# Reshaping an antibody against mouse Stard4

The target was mouse StAR-related lipid transfer protein 4 (Stard4), a sterol carrier. The site facing the antibody spanned a lysine-rich strand, a neighbouring helix and loops bearing leucine, glutamine and arginine.

Target sequence: ASISTKLQNTLIQYHSIKEDEWRVAKKVKDVTVWRKPSEEFNGYLYKAQGVMDDVVNNVIDHIRPGPWRLDWDRLMTSLDVLEHFEENCCVMRYTTAGQLLNIISPREFVDFSYTVGYEEGLLSCGVSVEWSETRPEFVRGYNHPCGWFCVPLKDSPSQSLLTGYIQTDLRGMIPQSAVDTAMASTLANFYSDLRKGLR

Starting antibody Fv: VH: QVQLQESGPGLVKPSQTLSLTCTVSGYSISSGYYWGWIRQHPGKGLEWIGSIYHSGSTYYNPSLKSLVTISADTSKNQFSLKLSSVTAADTAVYYCAREVDYFDSEGYMDVWGQGTTVTVSS VL: DIQMTQSPSSVSASVGDRVTITCKASQGINSYLAWYQQKPGKAPEPLIYAASYLQSGVPSRFSGSGSGTDFTLTISSLQPEDFATYYCQQSYSTPYTFGQGTKLEIK

Computed backbone of the complex, before any changes:
């Protein structure tokens, strides 16, 4: 409802941020990851962009909550839909693997997810919500407004341009250098893993 | 244990195509990782040539992109390097390597072949 | 391309010494830095990834530190098997690039 409209507008605002405000964080295998200071928390807003060899609907169907996500996303270790509201929105709880020799221990997130049309493509976005149940094997993280824009590639109708905006508060006591390393690498590998999964 | 072994001619004439094959044992190249070629120039050190994922996705050093082709043959558990129009500057020891594709160690070469010396000379 | 510059080019040391080797990137690479050891006639072998994380099986006398542009590899107490050439490599952006090497010689 109002949370979905606010979330969508926030992501469209991020998608309008001028190129010169971004600094490159990693640039490998036809994926570029940028970052800038977050306005939501003491950390970074990350942007990632790369071409996918599939059409928008299939790309987004593999990203949004659904049956395919755990097949390809090696970072995500579980996903449960806690509440359905409509076909295009839900509350989900997911967990992540440990990173950097478990310096970043496994996390869990409880997110509102909303998918909507954007230009000739789709926007799948999310934000963490309050959820009282916690589990001792996980640290509860928090995703500030985040999402994936996917539009058809203009001169190549079988391909899509996928652009993501991610700002995650991992919580806990993690050295900032470990957070910075893990976030940009995770985004670059998101593209590699998704490409393998679309096959 | 995973082992990589380079094979191919040690002497190549200028303007010809250098062709090397890496044979992998102890791990199926179709099971993951990227598979790369690195060369070591006399007196200049190491240079990454490129990497391939078994399904055919390739990434090349831009300085060599128009001259290099990397391919994989999963049925033989091999991947290959072709470098066209070689000159004396391509004289080096050529290594194949396994490039880690885990999100916290991506771009790191965790297993290397023993290397094969290639000399480009008339 | 990102240029990686190591210093010193060579160092002479005795068994039991503490040795530090440096690697400098031409631009910030965060912590996307690996270290390799290469003995004469052999391929490089992995030591450290992500600036400071030891590869499985690497002795704890090896350690890495740094972020941004300046990185160090430290050997806390040299052993006879540690005399080799050491290379750094950045994985911040493709093409991946290596330092020119630091030769560690017995004295």
């Amino acid at each position: 409802a109002s949370i979905s409209t606010k979330l969508q507008n926030t992501l469209i605002q991020y998608h309008s941020i001028k190129e010169d405000e971004w600094r490159v964080a990693k640039k490998v295998k036809d994926v570029t990851v940028w970052r800038k200071p977050s306005e939501e928390f003491n950390g970074y807003l990350y942007k990632a962009q790369g071409v996918m060899d599939d059409v928008v609907n299939n790309v987004i169907d593999h990203i949004r909550p659904g049956p395919w996500r755990l097949d390809w996303d090696r970072l995500m270790t579980s996903l449960d839909v806690l509440e359905h509201f409509e076909e295009n929105c839900c509350v989900m709880r997911y967990t992540t693997a440990g990173q950097l020799l478990n310096i970043i221990s496994p996390r869990e997130f409880v997110d509102f997810s909303y998918t909507v049309g954007y230009e000739e493509g789709l926007l799948s976005c999310g934000v963490s919500v309050e959820w009282s149940e916690t589990r001792p094997e996980f640290v509860r993280g928090y995703n500030h407004p985040c999402g994936w824009f996917c539009v058809p590639l203009k001169d190549s109708p079988s391909q899509s341009l996928l652009t993501g905006y991610i700002q995650t508060d991992l919580r806990g006591m993690i050295p900032q250098s470990a957070v910075d390393t893990a976030m940009a690498s995770t985004l670059a590998n998101f593209y590699s893993d998704l490409r393998k999964g679309l096959r | 244990q995973v082992q990589l072994q380079e094979s191919g001619p040690g002497l190549v004439k200028p303007s010809q195509t250098l062709s090397l094959t890496c044979t992998v044992s102890g791990y199926s190249i179709s099971s993951g990782y990227y598979w790369g070629w690195i060369r070591q120039h006399p007196g200049k050190g190491l240079e990454w040539i490129g990497s391939i994922y078994h399904s055919g996705s390739t990434y090349y050093n831009p300085s060599l992109k128009s001259l290099v082709t990397i391919s994989a043959d999963t049925s033989k558990n091999q991947f290959s390097l072709k470098l066209s129009s070689v000159t004396a500057a391509d004289t080096a020891v050529y290594y194949c390597a396994r490039e880690v594709d885990y999100f916290d160690s991506e771009g790191y070469m965790d297993v290397w072949g023993q290397g094969t010396t290639v000399t480009v000379s008339s | 391309d990102i240029q990686m510059t190591q210093s010193p080019s060579s160092v002479s040391a005795s068994v039991g010494d503490r040795v530090t080797i440096t690697c400098k990137a031409s631009q910030g690479i965060n912590s996307y830095l690996a270290w390799y050891q290469q003995k004469p006639g052999k391929a490089p072998e992995p030591l450290i990834y992500a600036a400071s994380y030891l590869q499985s099986g690497v002795p704890s006398r090896f350690s890495g530190s740094g972020s941004g542009t300046d990185f160090t590899l430290t050997i806390s107490s040299l052993q006879p098997e540690d005399f080799a050439t050491y290379y750094c490599q950045q994985s911040y952006s493709t093409p991946y690039t290596f330092g020119q090497g630091t030769k560690l010689e017995i004295k």

All structures and binding effects were computed, not measured. Numbering runs sequentially along each chain, without an antibody numbering scheme. Each round modified the best design so far, called the reference.

## Round 1: heavy-chain F to L at position 103 and D to W at position 104

In predicted binding, this pair was neither a gain nor a loss. The smaller leucine kept target Q99 and N189 but lost L75. Tryptophan gave up a hydrogen bond to the target's L100 backbone and added packing against Q99, so the changes may have cancelled out.

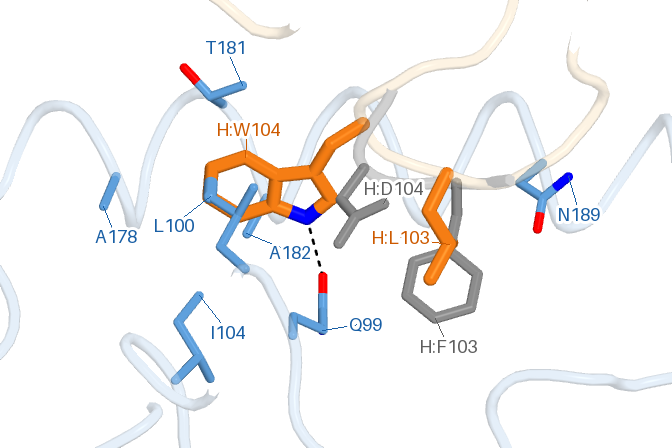
Heavy-chain F to L at position 103 and D to W at position 104, with old side chains gray, new ones orange and target residues, including Q99, L100 and N189, blue. Each close-up shows one of several predicted models, with close polar atoms joined by dashes; the text counts only contacts that most of the models share.

## Round 2: heavy-chain Y to F at position 34 and F to Y at position 103, light-chain S to A at position 91

This mutant preserved modelled binding. Both replacements that removed a hydroxyl kept their contacts: ring packing against target K29 and a backbone hydrogen bond to K26. The new tyrosine stayed against target L75 and Q99, exchanging N189 for T186.

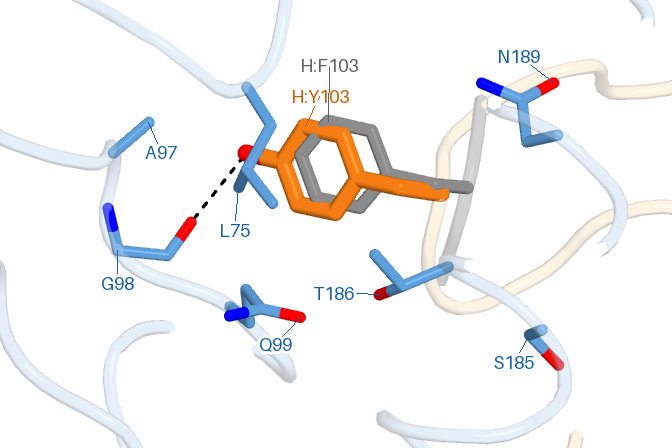
Heavy-chain F to Y at position 103, with target L75, Q99 and T186.

## Round 3: heavy-chain F to Y at position 103 and E to F at position 106

This variant was predicted, with some uncertainty, to bind less favorably than the reference. Tyrosine hydrogen-bonded to the target's R74 backbone and phenylalanine packed between strand and helix, but the glutamate's salt bridge to target K29 disappeared. Heavy-chain D101 also sat near target D193, a potentially repulsive pairing.

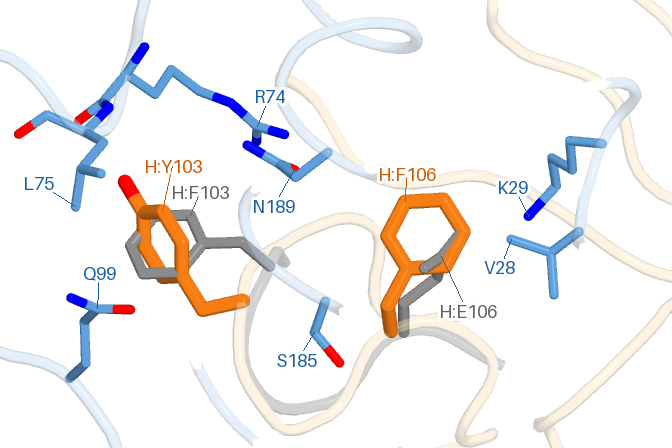
Heavy-chain F to Y at position 103 and E to F at position 106, with target K29, R74 and N189.

## Round 4: heavy-chain D to Y at position 101, F to V at position 103 and D to L at position 104

For predicted binding, this was a large step backward. It removed an aspartate bridging target R74 and K196, a ring against L75, Q99 and N189, and an aspartate bonded to the L100 backbone. Those losses may have been responsible, but the variant could not be placed reliably enough to read its contacts.

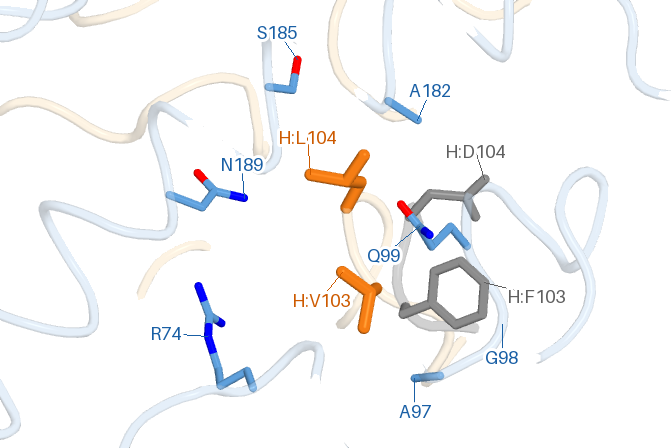
Heavy-chain F to V at position 103 and D to L at position 104, with the old binder overlaid on the new pose near target R74, Q99 and N189.

## Round 5: heavy-chain F to Y at position 103, M to F at position 109 and V to Y at position 111

This mutant enhanced computed binding and became the reference. Heavy-chain Y103 kept the old ring's packing, added target R74, and hydrogen-bonded to the backbones of G98 and T186. Heavy-chain E106 switched its salt bridge from target K29 to K26.

Heavy-chain positions 109 and 111 made no lasting target contact before or after. Since Y103 had brought no gain in earlier combinations, these two replacements may have helped shape its loop, CDR-H3.

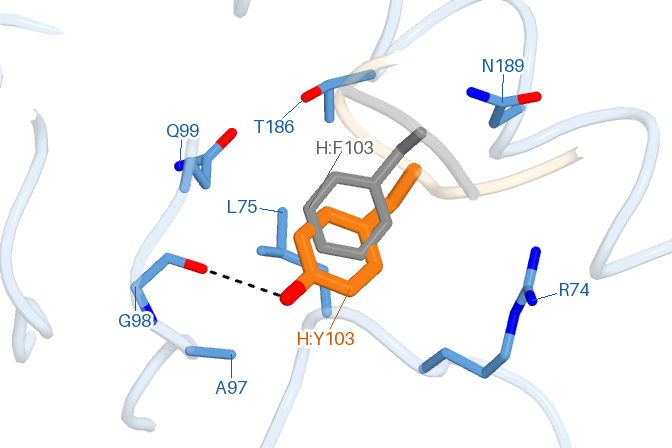
Heavy-chain F to Y at position 103, with target R74, G98 and T186.

## Round 6: heavy-chain D to W at position 104, F to M at position 109 and Y to V at position 111

This variant was predicted to bind far less favorably than the reference. Tryptophan rested against target L100 and T181 but lacked the aspartate's hydrogen bond. Heavy-chain Y103 lost both new hydrogen bonds, and the salt bridge to target K26 vanished. The tryptophan, the reversions or both could have been responsible.

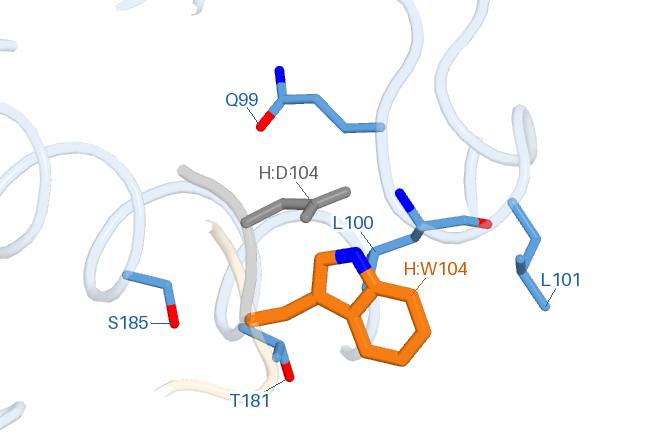
Heavy-chain D to W at position 104, with target Q99, L100 and T181.

## Round 7: heavy-chain S to T at position 105, F to M at position 109 and Y to V at position 111

In predicted binding, this was probably a step backward. Serine had only grazed target S185, and threonine only grazed N189. Heavy-chain Y103 lost contacts with target Q99 and T186, again hinting that the reverted residues had supported the loop.

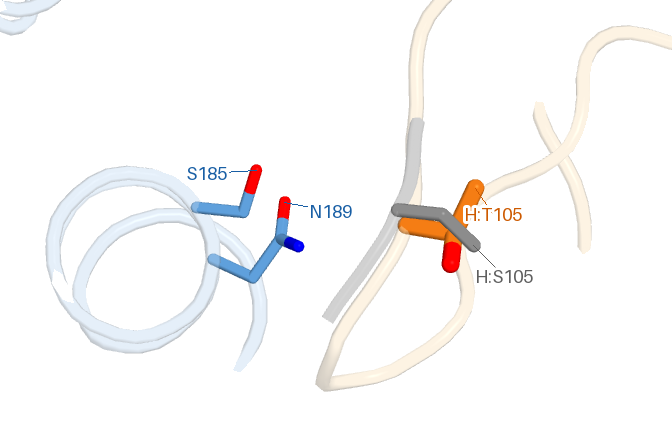
Heavy-chain S to T at position 105, with target S185 and N189.

## Round 8: heavy-chain S to N at position 57, light-chain Y to W at position 92

Modelled binding was enhanced, and this mutant became the reference. Tyrosine had lain along the target strand from V24 to K27. The larger tryptophan held target A25 and K26 while reaching T181 and A184 on the helix, plausibly bridging the two surfaces. Asparagine merely brushed target R195, so the contacts pointed toward tryptophan, though neither replacement was tested alone.

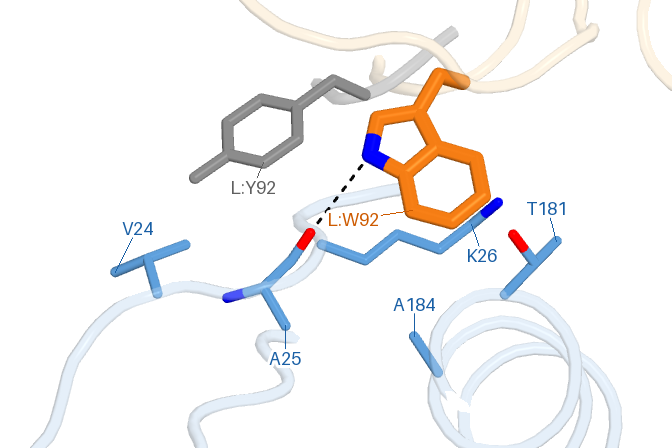
Light-chain Y to W at position 92, with target K26, T181 and A184.

## Round 9: heavy-chain Y to V at position 111, light-chain K to R at position 24

This variant was computed to bind about as favorably as the reference, which was retained. Neither position engaged the target before or after. Heavy-chain Y111 thus looked dispensable here, leaving heavy-chain F109 the likelier source of any loop support.

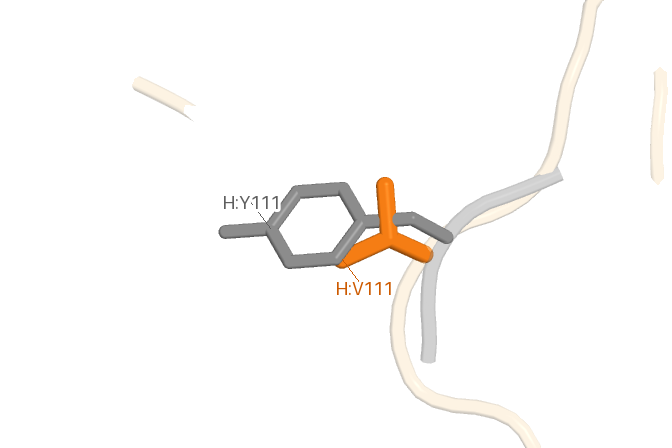
Heavy-chain Y to V at position 111, with no target residue near enough to draw.

## Round 10: heavy-chain Y to E at position 102, light-chain S to Y at position 93

For computed binding, this pair was neither a gain nor a loss. Glutamate, like its predecessor, hardly reached target R74, though heavy-chain D101 regained a salt bridge there that it had lost in round 8. The new tyrosine traded a hydrogen bond to the target's K27 backbone for packing against K26 and K27.

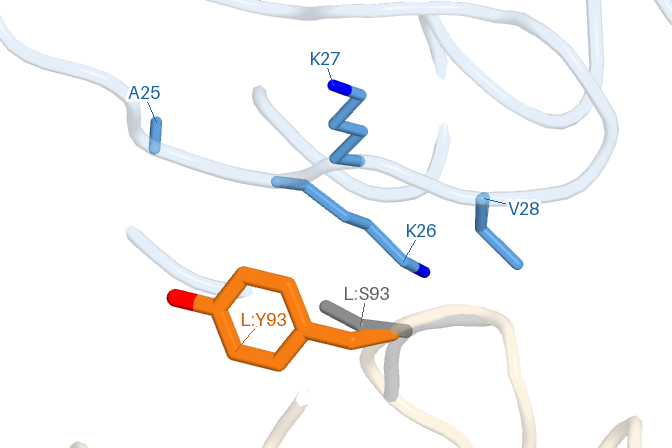
Light-chain S to Y at position 93, with target K26 and K27.

## Round 11: heavy-chain Y to E at position 102, light-chain N to Y at position 30

This mutant slightly enhanced predicted binding and became the reference. Light-chain Y30 gave up a hydrogen bond to target T181 but lay against both D180 and T181. Glutamate again skimmed target R74, and the heavy-chain D101 salt bridge returned. Since that had also happened in round 10, broader helix coverage seemed the likelier explanation.

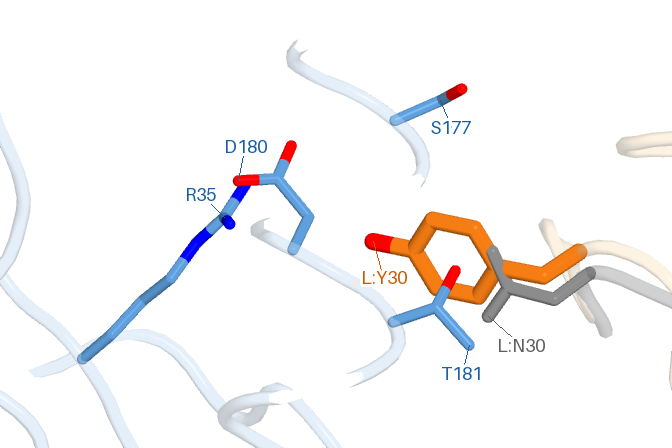
Light-chain N to Y at position 30, with target D180 and T181.

## Round 12: light-chain S to Y at position 93

In the modelled complex, this variant bound about as favorably as the reference. Serine's hydrogen bond again gave way to ring packing against target K26 and K27, apparently an even trade.

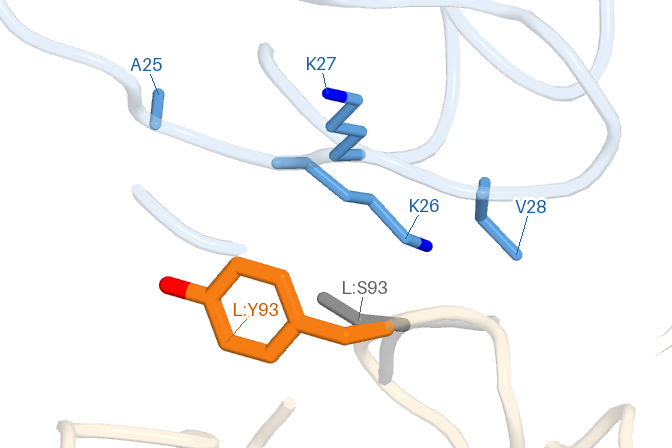
Light-chain S to Y at position 93, beside target A25 through V28.

## Round 13: light-chain W to S at position 92

In predicted binding, this replacement was a large step backward. Serine hydrogen-bonded to the target backbone at A25 and K27, but the packing against K26, T181 and A184 was gone and the antibody shifted. This lone change suggested that hydrogen bonds could not substitute for a large ring here.

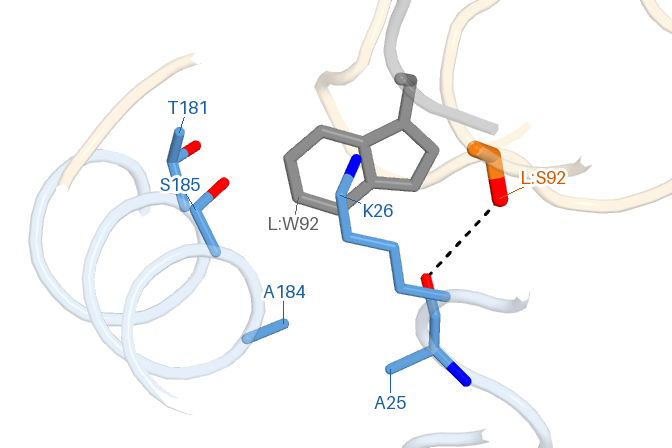
Light-chain W to S at position 92, with target K26, T181 and A184.

## Round 14: light-chain K to R at position 24

This mutant preserved computed binding. The replacement kept the positive charge, and neither side chain had a stable partner on the target.

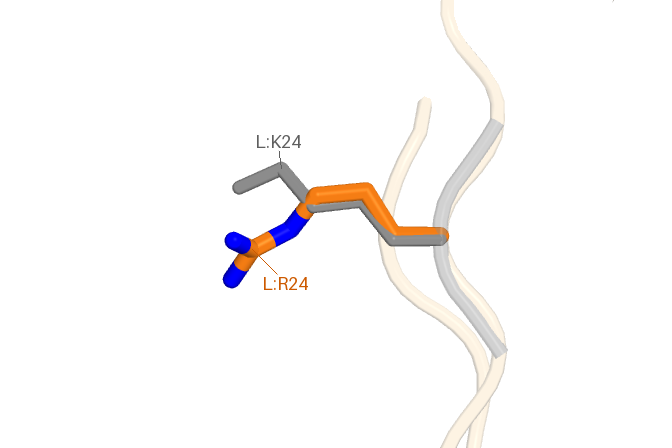
Light-chain K to R at position 24, with no target residue near enough to draw.

## Round 15: heavy-chain S to I at position 105, light-chain Y to T at position 53 and S to Y at position 93

This variant was predicted to bind about as favorably as the reference. Isoleucine, like serine, found no lasting contact, threonine lost the old ring's packing against target L101, and the new tyrosine repeated its earlier trade. The target L101 contact was apparently minor or compensated elsewhere.

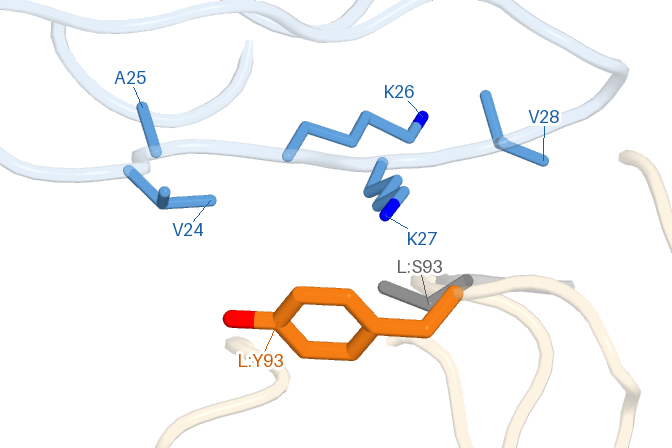
Light-chain S to Y at position 93, beside target V24 through V28.

## The final design

The best design came from round 11 and was predicted to bind far better than the start. It combined the replacements from rounds 5, 8 and 11.

Final sequence: VH: QVQLQESGPGLVKPSQTLSLTCTVSGYSISSGYYWGWIRQHPGKGLEWIGSIYHSGNTYYNPSLKSLVTISADTSKNQFSLKLSSVTAADTAVYYCAREVDEYDSEGYFDYWGQGTTVTVSS VL: DIQMTQSPSSVSASVGDRVTITCKASQGIYSYLAWYQQKPGKAPEPLIYAASYLQSGVPSRFSGSGSGTDFTLTISSLQPEDFATYYCQQSWSTPYTFGQGTKLEIK

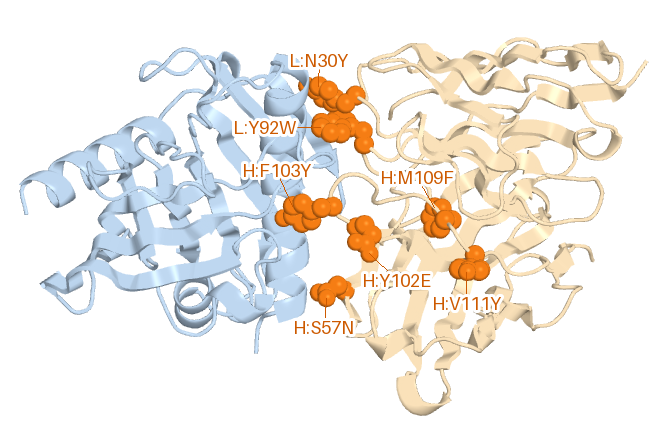
The final complex, with the target pale blue, the binder pale orange and side chains that differ from the start as orange spheres.

## What Stard4 wants from a binder

The predictions most clearly favored a large aromatic at light-chain position 92, with tryptophan spanning target K26, T181 and A184. In combinations, they also favored light-chain Y30 against the helix and heavy-chain Y103 against target R74, L75 and N189, perhaps supported by heavy-chain F109.

The favored designs met the site's positive charges with acids: heavy-chain E99 paired with target K29, and heavy-chain D101 with target R74 and K196. Heavy-chain Y34, Y53 and Y59 packed against those lysines, while heavy-chain D104 and light-chain T94 hydrogen-bonded to exposed target backbone.

The predictions disfavored shrinking light-chain position 92 to serine, and most combinations that swapped CDR-H3 acids for hydrophobic residues. Extra bulk at light-chain position 93 offered no predicted advantage.